# Minibinder variants against Florideophyceae Ycf54

Target, Ycf54 from Florideophyceae: MTTYYFAIASQDFLLYEEPLEEVLRERINHYKNIEKMIDFWLVPNPSFINAPEMKHIRKQLVKPSVAILSSNPKFIEWIKLRFGFVLTGQFESSITDISNICNSAALEKIN

Starting minibinder, 69 residues: PPPDVSPDVSPEEILRQMAAMLAEEGDPLSPEEILRLVELDTEESERRYRDIKRRFRRWLRRDYGIDWQ

Here is the predicted structure of the unmutated complex.
């Protein structure tokens, strides 16, 4: 089990008002250039927010949402500083479960 | 030296650079005070941080030619 951290807000805010996809693309390209493994993912309409423990976050999300997920809490702090107005949290997951979540994400679209 | 907003920069370094910009503009806040605004998530703190972010983006573009979008 590994702790995963997230930042979440509406798609309108993160994808259309703010340039989230461009910001993540730049970071992916940088990681590739320094041969660092990608440890973050873009997860549109994340199902993990439907868990009972996420009710306090889910109540604040009234529009279709998108999350940035990472095993690195400093990256999620950076996201909150860069964009503001995101909700943050964490959950425990297995590597197998997170791989299924990330396979449904639009990560390849960012490349 | 030019401010560093590269993908490698730490959150702490971003906060220090925002604090430097604010001090230069006569509106000093410490990095810790800026972080508190980000963490409080009140309407007022969000408005204040949105202003700091807008001024920081402008400062980077104006003084260093850096687009922090």
């Amino acid at each position: 089990m590994t702790t995963y951290y997230f930042a979440i807000a509406s798609q309108d805010f993160l994808l259309y008002e703010e340039p989230l996809e461009e910001v993540l693309r730049e970071r992916i390209n940088h990681y590739k250039n320094i041969e660092k493994m990608i440890d973050f993912w873009l997860v549109p309409n994340p199902s993990f927010i439907n868990a009972p423990e996420m009710k306090h976050i889910r109540k604040q999300l009234v529009k279709p949402s998108v999350a940035i997920l990472s095993s690195n809490p400093k990256f999620i702090e950076w996201i909150k500083l860069r964009f503001g107005f995101v909700l943050t949290g964490q959950f425990e997951s297995s590597i197998t479960d997170i791989s299924n979540i990330c396979n449904s994400a639009a990560l390849e679209k960012i490349n | 030296p030019p401010p560093d907003v590269s993908p490698d920069v730490s959150p702490e370094e971003i906060l220090r650079q925002m604090a430097a910009m604010l001090a230069e503009e006569g509106d000093p806040l410490s990095p810790e005070e800026i972080l508190r605004l980000v963490e409080l998530d009140t309407e007022e703190s969000e408005r204040r941080y949105r202003d700091i972010k807008r001024r920081f983006r402008r400062w980077l573009r104006r003084d260093y030619g850096i687009d922090w979008q």

The site on the target was mostly helical. One part comprised Phe13, Glu17, Glu22, Val23, Glu26, Arg27 and His30, with Pro19 in a loop. The other comprised Lys74, Glu77, Trp78, Lys80, Leu81 and Arg82, followed by the loop residues Gly84 and Phe85.

All structures and binding outcomes here were computed, and none was measured. Each variant was built on and compared with the parent sequence, meaning the best design up to that point. The first parent was the starting minibinder, which the model could not place reliably on the target.

## Gln69Tyr

The binder's C-terminal loop residue, Gln69, became tyrosine. With the parent's pose uncertain, the glutamine had no assignable contacts. Predicted affinity stayed about level. Tyr69 lay against target Glu22 and Val23, but that packing apparently added little, and the mutation was not kept.

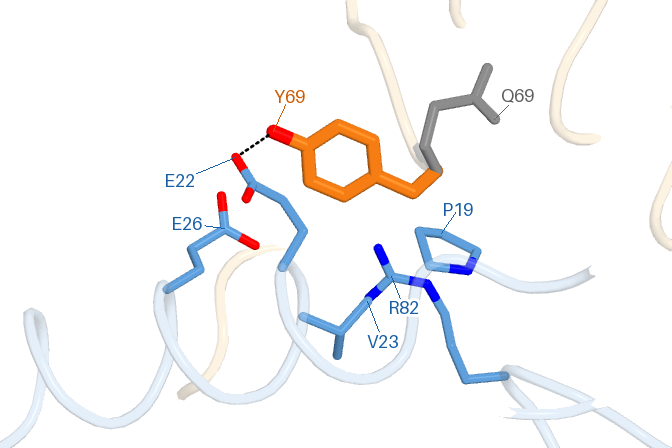
Gln69Tyr, with the old side chain in gray, the new one in orange, and target Pro19, Glu22, Val23, Glu26 and Arg82 in blue. The close-ups each come from a single predicted structure, whose polar contacts are dashed; the text follows the consensus of the predictions, so the two can differ.

## Trp68Phe and Gln69Pro

The binder's last two residues, neither with a known partner, were changed to a smaller aromatic and a proline. The pair was roughly neutral for modelled binding. This variant could not be placed with confidence either, leaving no contacts to interpret, and the parent stayed.

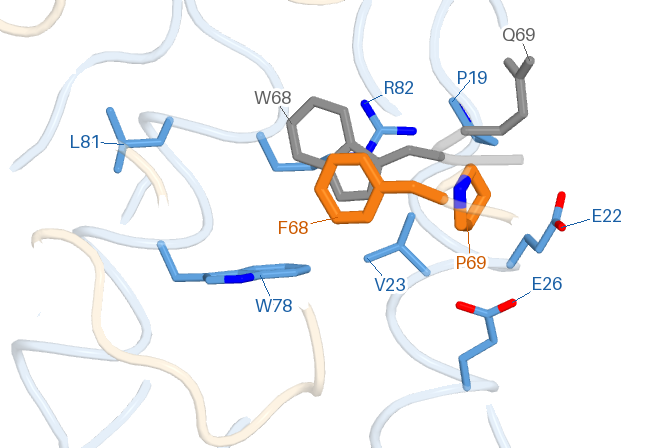
Trp68Phe and Gln69Pro, with target residues including Glu22, Val23, Trp78, Leu81 and Arg82.

## Arg58Asp and Trp68Phe

Trp68Phe was combined with a charge reversal at Arg58 in binder helix 3, again with no dependable contacts for the old residues. Per the model, the pair probably left recognition of the target about as it was. Neither Asp58 nor Phe68 touched the target consistently, which may explain the lack of effect. Both were dropped.

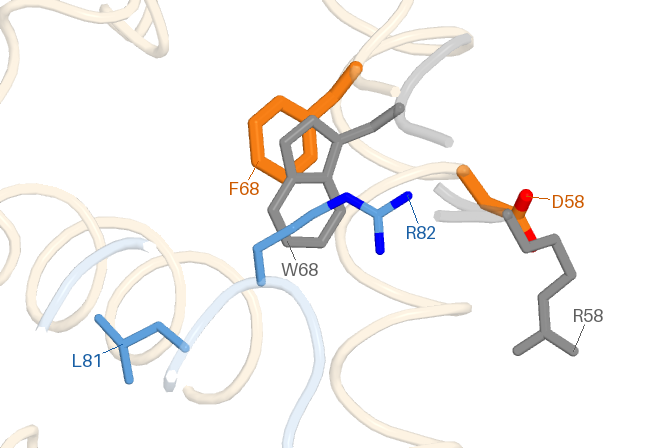
Arg58Asp and Trp68Phe, with target Leu81 and Arg82.

## Asp41Asn

Asp41, in the loop between binder helices 2 and 3, became its neutral amide counterpart. Its contacts in the unplaced parent were unknown. In the prediction, the variant outperformed the parent sequence by a wide margin.

The binder now had a defined pose, yet Asn41 only grazed target Gln60, so direct contact did not explain the gain. One possibility is that asparagine suited the local loop conformation better than aspartate, helping to position the flanking helices. Asp41Asn was carried forward.

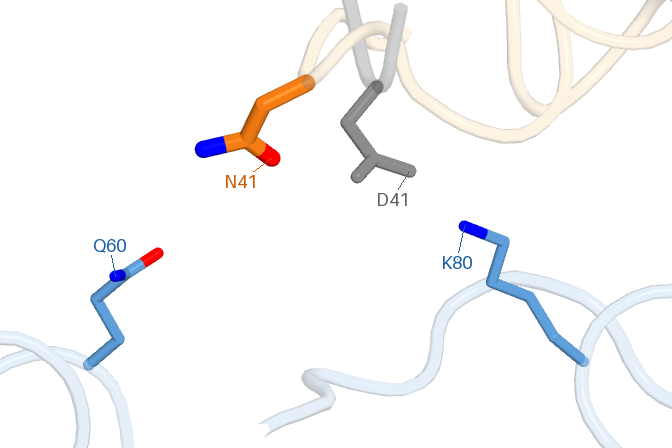
Asp41Asn, with target Gln60 and Lys80.

## Arg50Tyr and Trp68Gln

Binder Arg50 became tyrosine and Trp68 became glutamine. From helix 3, the arginine had formed a salt bridge with target Glu17 and leaned on Phe85, while the tryptophan had rested against target Arg82. The new sequence was predicted to bind far more loosely and was discarded.

No reliable pose remained. Tyrosine cannot supply a positive charge, and glutamine lacks the broad ring that suits packing against arginine. Either loss could have been responsible.

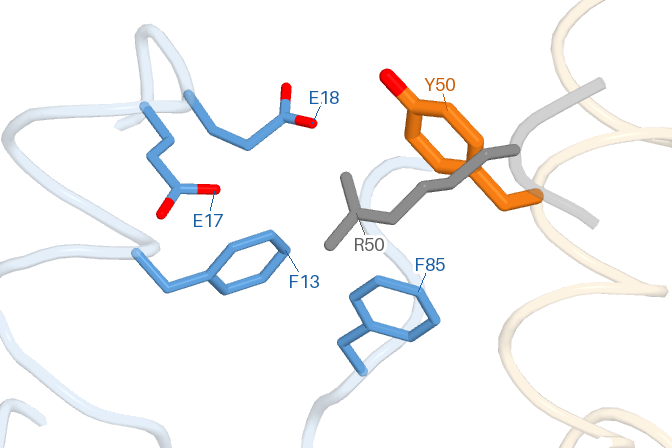
Arg50Tyr, with target Phe13, Glu17, Glu18 and Phe85.

## Leu35Asp and Trp68Thr

Aspartate replaced Leu35 in binder helix 2, which had just brushed target Leu81, and threonine replaced Trp68, the partner of target Arg82. With both present, computed binding appeared greatly diminished, and neither was kept.

The model no longer settled on a placement. A carboxylate at position 35 may have disturbed the binder's helix packing, and threonine was probably too small to cover Arg82, but the two effects could not be separated.

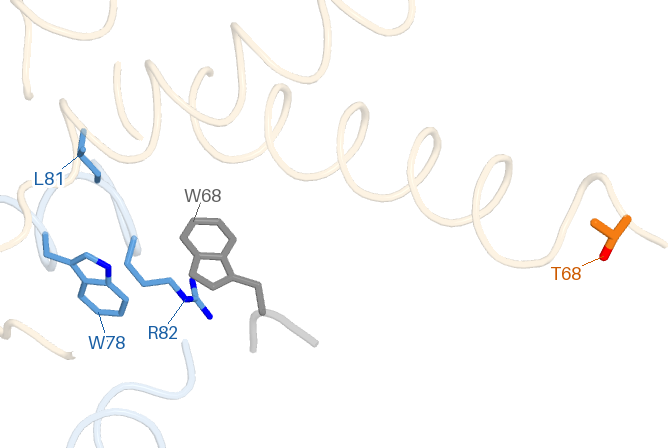
Trp68Thr, with the variant laid onto the parent's pose beside target Trp78, Leu81 and Arg82.

## Glu46Trp

Glu46 in binder helix 3, which lay against target Phe85, became tryptophan. Predicted affinity fell relative to the parent sequence. Trp46 still met Phe85, but the salt bridge from binder Glu39 to target Lys80 disappeared. The bulky indole may have shifted the binder without adding useful packing. Glutamate was retained.

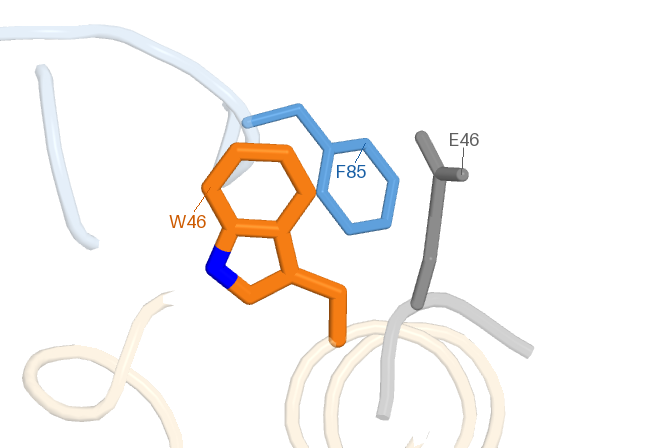
Glu46Trp, with target Phe85.

## Pro11Phe and Ile14Trp

Two residues of binder helix 1 became large aromatics. Pro11 had sat against target Lys74 and Glu77, and Ile14 against target Leu81. The pair was a heavy loser for predicted binding and was set aside.

The variant's position on the target became uncertain. This helix face probably lay too close to the target to accommodate so much extra volume, although neither mutation could be blamed individually.

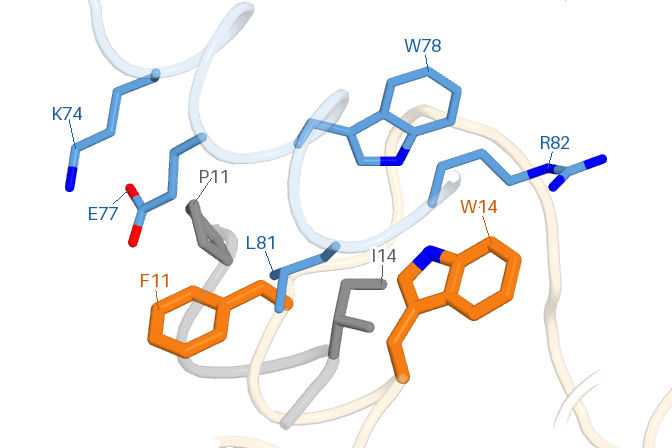
Pro11Phe and Ile14Trp, with target Lys74, Glu77, Trp78, Leu81 and Arg82.

## Leu15Phe

Binder Leu15, another helix 1 residue touching target Leu81, became phenylalanine. Per the model, this probably impaired recognition severely, so leucine stayed.

Phe15 still reached Leu81. Elsewhere, binder Pro11 gained contact with Leu81 and binder Lys53 hydrogen-bonded to the backbone of target Arg82, while binder Glu39 lost its salt bridge to target Lys80. The rearrangement suggested that the rigid ring forced a poorer overall fit despite the added contacts.

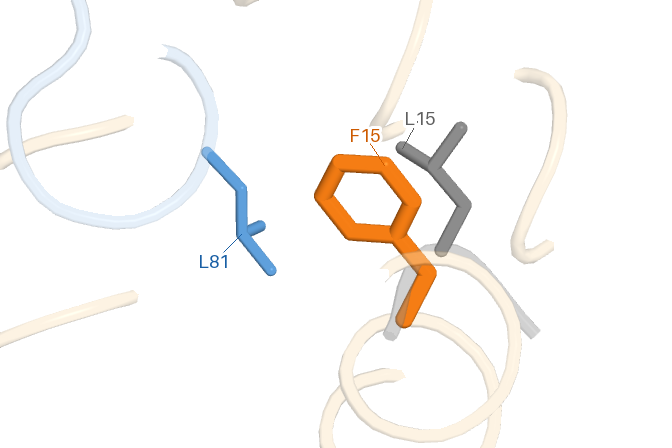
Leu15Phe, with target Leu81.

## Leu15Phe and Tyr49Glu

Leu15Phe, at the contact with target Leu81, was paired with Tyr49Glu in binder helix 3. Tyr49 had hydrogen-bonded to the Leu81 backbone and covered target Gly84 and Phe85. The variant greatly underperformed the parent in the prediction and was rejected.

It had no dependable pose. Glutamate offers neither tyrosine's ring nor its hydroxyl donor, which could have mattered. However, Leu15Phe was already very damaging alone, so the cost of Tyr49Glu remained unknown.

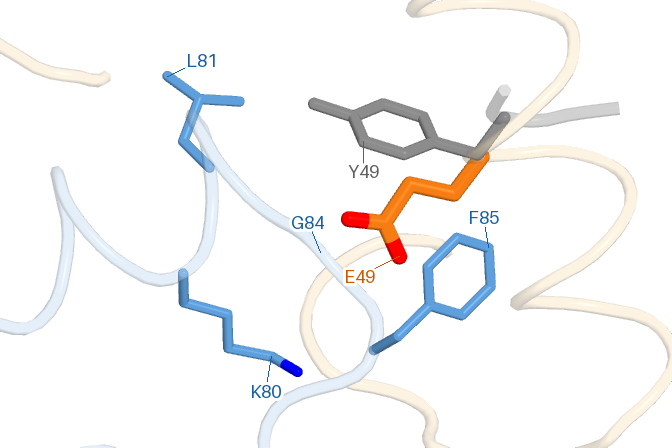
Tyr49Glu, with target Lys80, Leu81, Gly84 and Phe85.

## Arg57Gln

Arg57 in binder helix 3, whose positive charge sat near that of target Arg82, became glutamine. The resulting sequence was predicted to bind more tightly.

Gln57 made only glancing contact with Arg82, and binder Lys53 gained a hydrogen bond to that residue's backbone. Relief of charge repulsion was the likely benefit. It came despite the loss of the salt bridges from binder Glu39 to target Lys80 and from binder Arg50 to target Glu17. Arg57Gln joined Asp41Asn in the parent sequence.

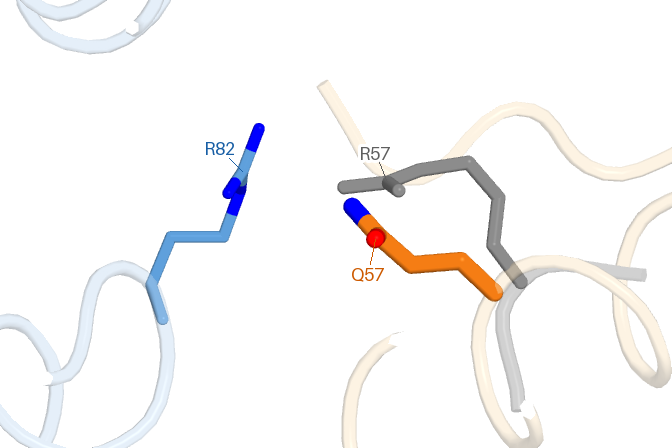
Arg57Gln, with target Arg82.

## Tyr49His

Histidine replaced binder Tyr49, which in this parent rested on target Leu81 and hydrogen-bonded to its backbone. Modelled binding appeared essentially unaffected, and tyrosine stayed.

His49 preserved both interactions, plausibly because it too is a ring with a hydrogen-bond donor. The binder's N-terminal loop also changed partners. Pro7 and Asp8 lost their packing on target His30, and Pro7 exchanged its backbone hydrogen bond to target Arg27 for contact with Phe75. Binder Val5 and Ser6 formed backbone hydrogen bonds to target Trp78.

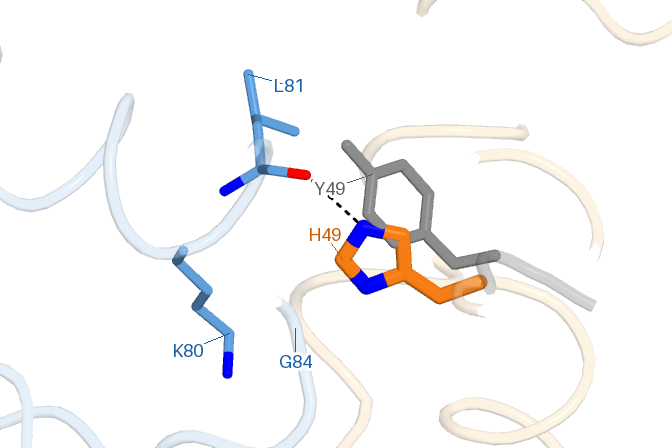
Tyr49His, with target Lys80, Leu81 and Gly84.

## Gln69Lys

Binder Gln69, whose backbone now hydrogen-bonded to target Arg82, became lysine. Predicted affinity remained about level. Lys69 kept that bond and added packing and a salt bridge with target Glu22. An ion pair at a mobile chain end may barely repay the cost of ordering and desolvating it. The parent was unchanged.

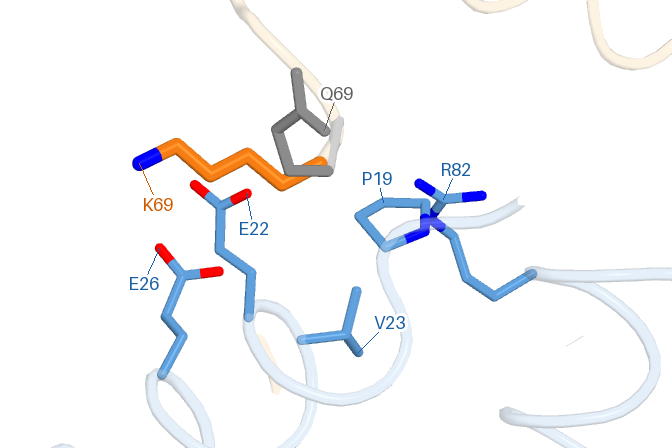
Gln69Lys, with target Pro19, Glu22, Val23, Glu26 and Arg82.

## Ile14Leu and Lys53Met

Binder Ile14, which contacted target Leu81, became leucine, and Lys53 in helix 3 became methionine. The lysine had formed a salt bridge with target Glu18 and hydrogen bonds to the backbones of Arg82 and Phe83, while sitting near the positive charge of Arg82. The pair was a winner for predicted binding.

Leu14 stayed on Leu81, Met53 lay against Arg82, and binder Arg50 regained its salt bridge with target Glu17. Neutral packing may have suited Arg82 better than a nearby cation, even at the price of the polar contacts. Leucine may also have fitted better, so neither mutation could take sole credit. Both were carried forward.

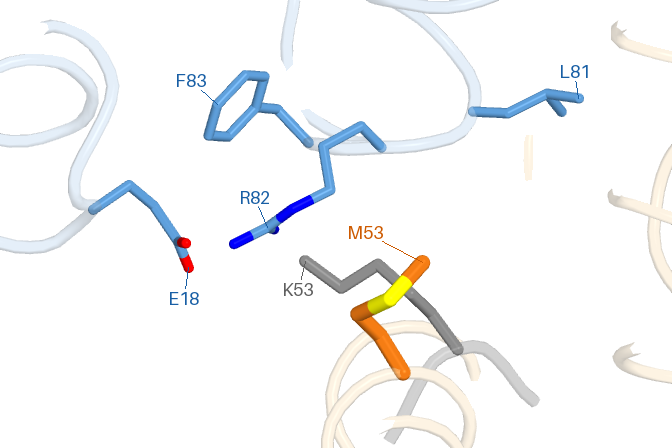
Lys53Met, with target Glu18, Leu81, Arg82 and Phe83.

## Trp68Gln

Binder Trp68, still resting on target Arg82, was changed to glutamine on its own. According to the model, this probably impaired recognition, and tryptophan was retained.

Gln68 found no lasting partner. Binder Val38 gained contact with target Gly84, while binder Asp8 lost its packing against target His30. The result was consistent with the flat indole giving Arg82 a surface that a small amide could not provide.

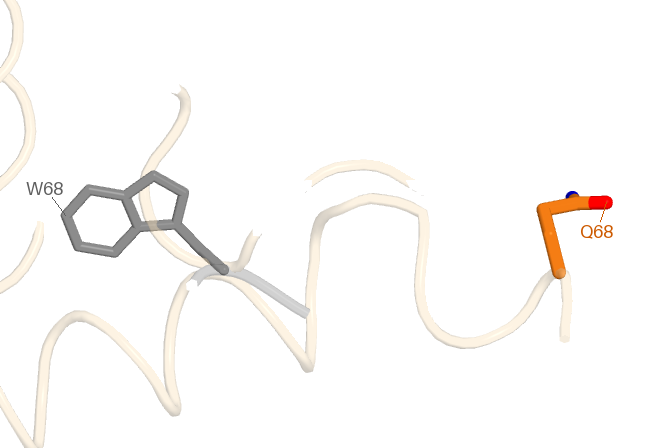
Trp68Gln, with the parent binder laid onto the variant's pose and no target residue near enough to draw.

## Glu46His

Binder Glu46, the neighbour of target Phe85, became histidine. The variant roughly matched the parent sequence in the prediction and was not adopted. His46 kept the Phe85 contact, suggesting that this position supplied packing and did not need a negative charge.

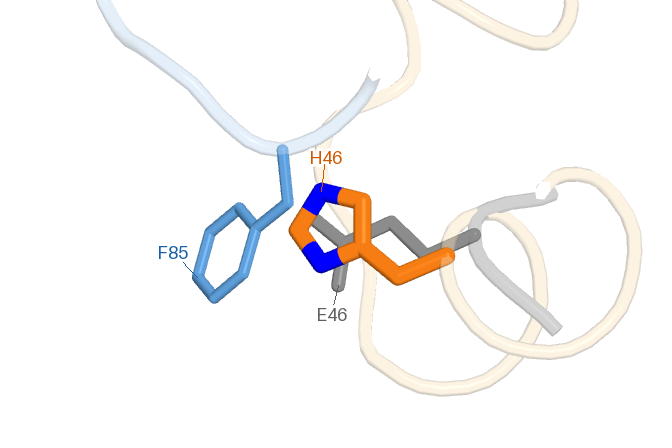
Glu46His, with target Phe85.

## Leu35Ile and Asn41Glu

Binder Leu35, in marginal contact with target Leu81, became isoleucine, and Asn41, by now without a regular target partner, became glutamate. This sequence was predicted to bind about as tightly as the parent, which stayed.

Ile35 made no persistent contact, while Glu41 formed a salt bridge with target Lys80. Unless the two mutations offset each other, position 41 tolerated a negative charge. The earlier disadvantage of aspartate may therefore have involved its shorter reach or its effect on the loop.

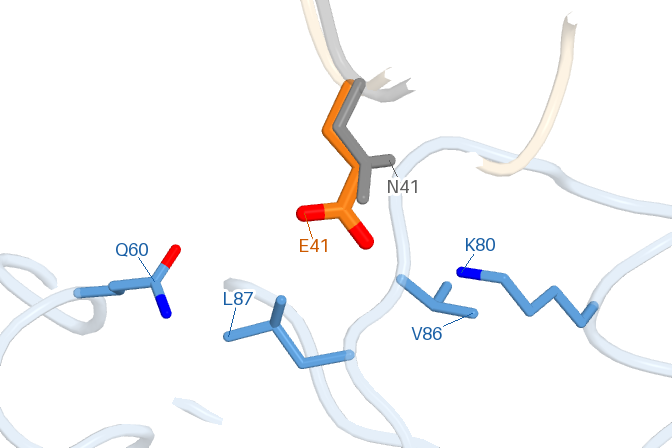
Asn41Glu, with target Gln60, Lys80, Val86 and Leu87.

## Asp8Tyr and Glu46Phe

Tyrosine replaced binder loop residue Asp8, which touched and hydrogen-bonded to target His30, and phenylalanine replaced Glu46 beside target Phe85. Computed binding appeared largely unaffected, and neither mutation was kept.

Tyr8 stayed against His30 without the hydrogen bond, while Phe46 spread across target Phe13, Gly84 and Phe85. The lost bond and wider packing may have cancelled, or both may have mattered little.

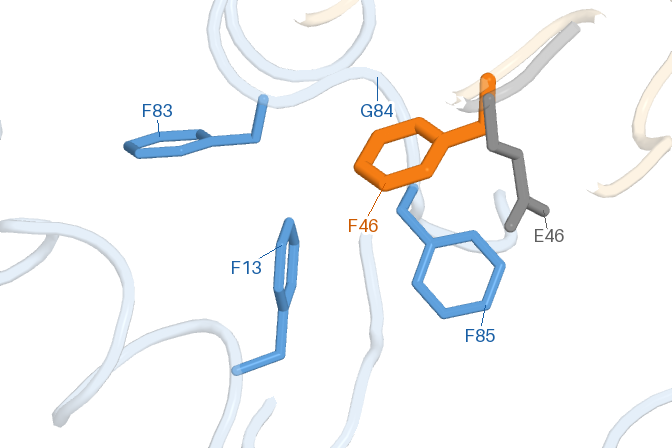
Glu46Phe, with target Phe13, Phe83, Gly84 and Phe85.

## Asp41Asn, Arg57Gln, Ile14Leu and Lys53Met together

The best design overall carried these four mutations. Its predicted binding was far better than that of the starting minibinder, and its interface was modelled with confidence.

Final sequence: PPPDVSPDVSPEELLRQMAAMLAEEGDPLSPEEILRLVELNTEESERRYRDIMRRFQRWLRRDYGIDWQ

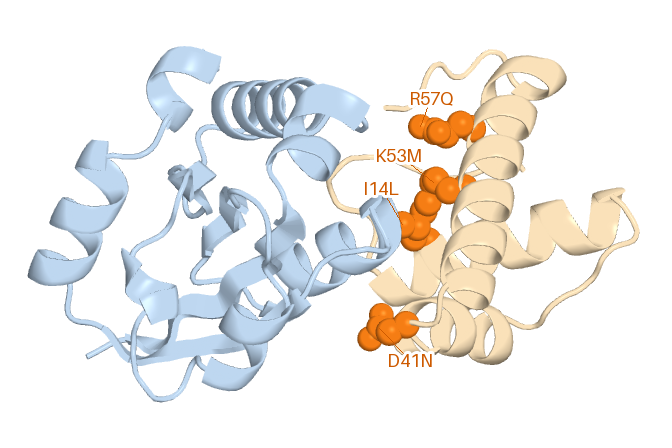
The whole final complex, with the target in pale blue, the binder in pale orange and the side chains that differ from the start as orange spheres.

The predictions favored a binder that surrounded target Leu81 with aliphatic side chains, here Leu14, Leu15 and Val38. At binder position 49, a ring able to hydrogen-bond to the Leu81 backbone served well, whether tyrosine or histidine. Around target Arg82, they favored uncharged residues: Trp68 and Met53 for packing and Gln57 nearby, although Met53 was tested only alongside Leu14.

At the edges, binder Arg50 paired with target Glu17 and binder Glu12 with target Lys74. Binder Pro11 fitted against target Lys74, Glu77 and Trp78, while binder Pro7 and Asp8 met target His30. Position 46 packed on target Phe85 about equally well as glutamate, histidine or, in a double mutant, phenylalanine. In the binder's loop, Asn41 was strongly preferred to aspartate despite making little contact.

The predictions argued against Asp41, Arg57, Phe15, Trp46 and Gln68 in the binder, and against large aromatics at positions 11 and 14 together. Extra side-chain contacts at position 69 brought no computed benefit.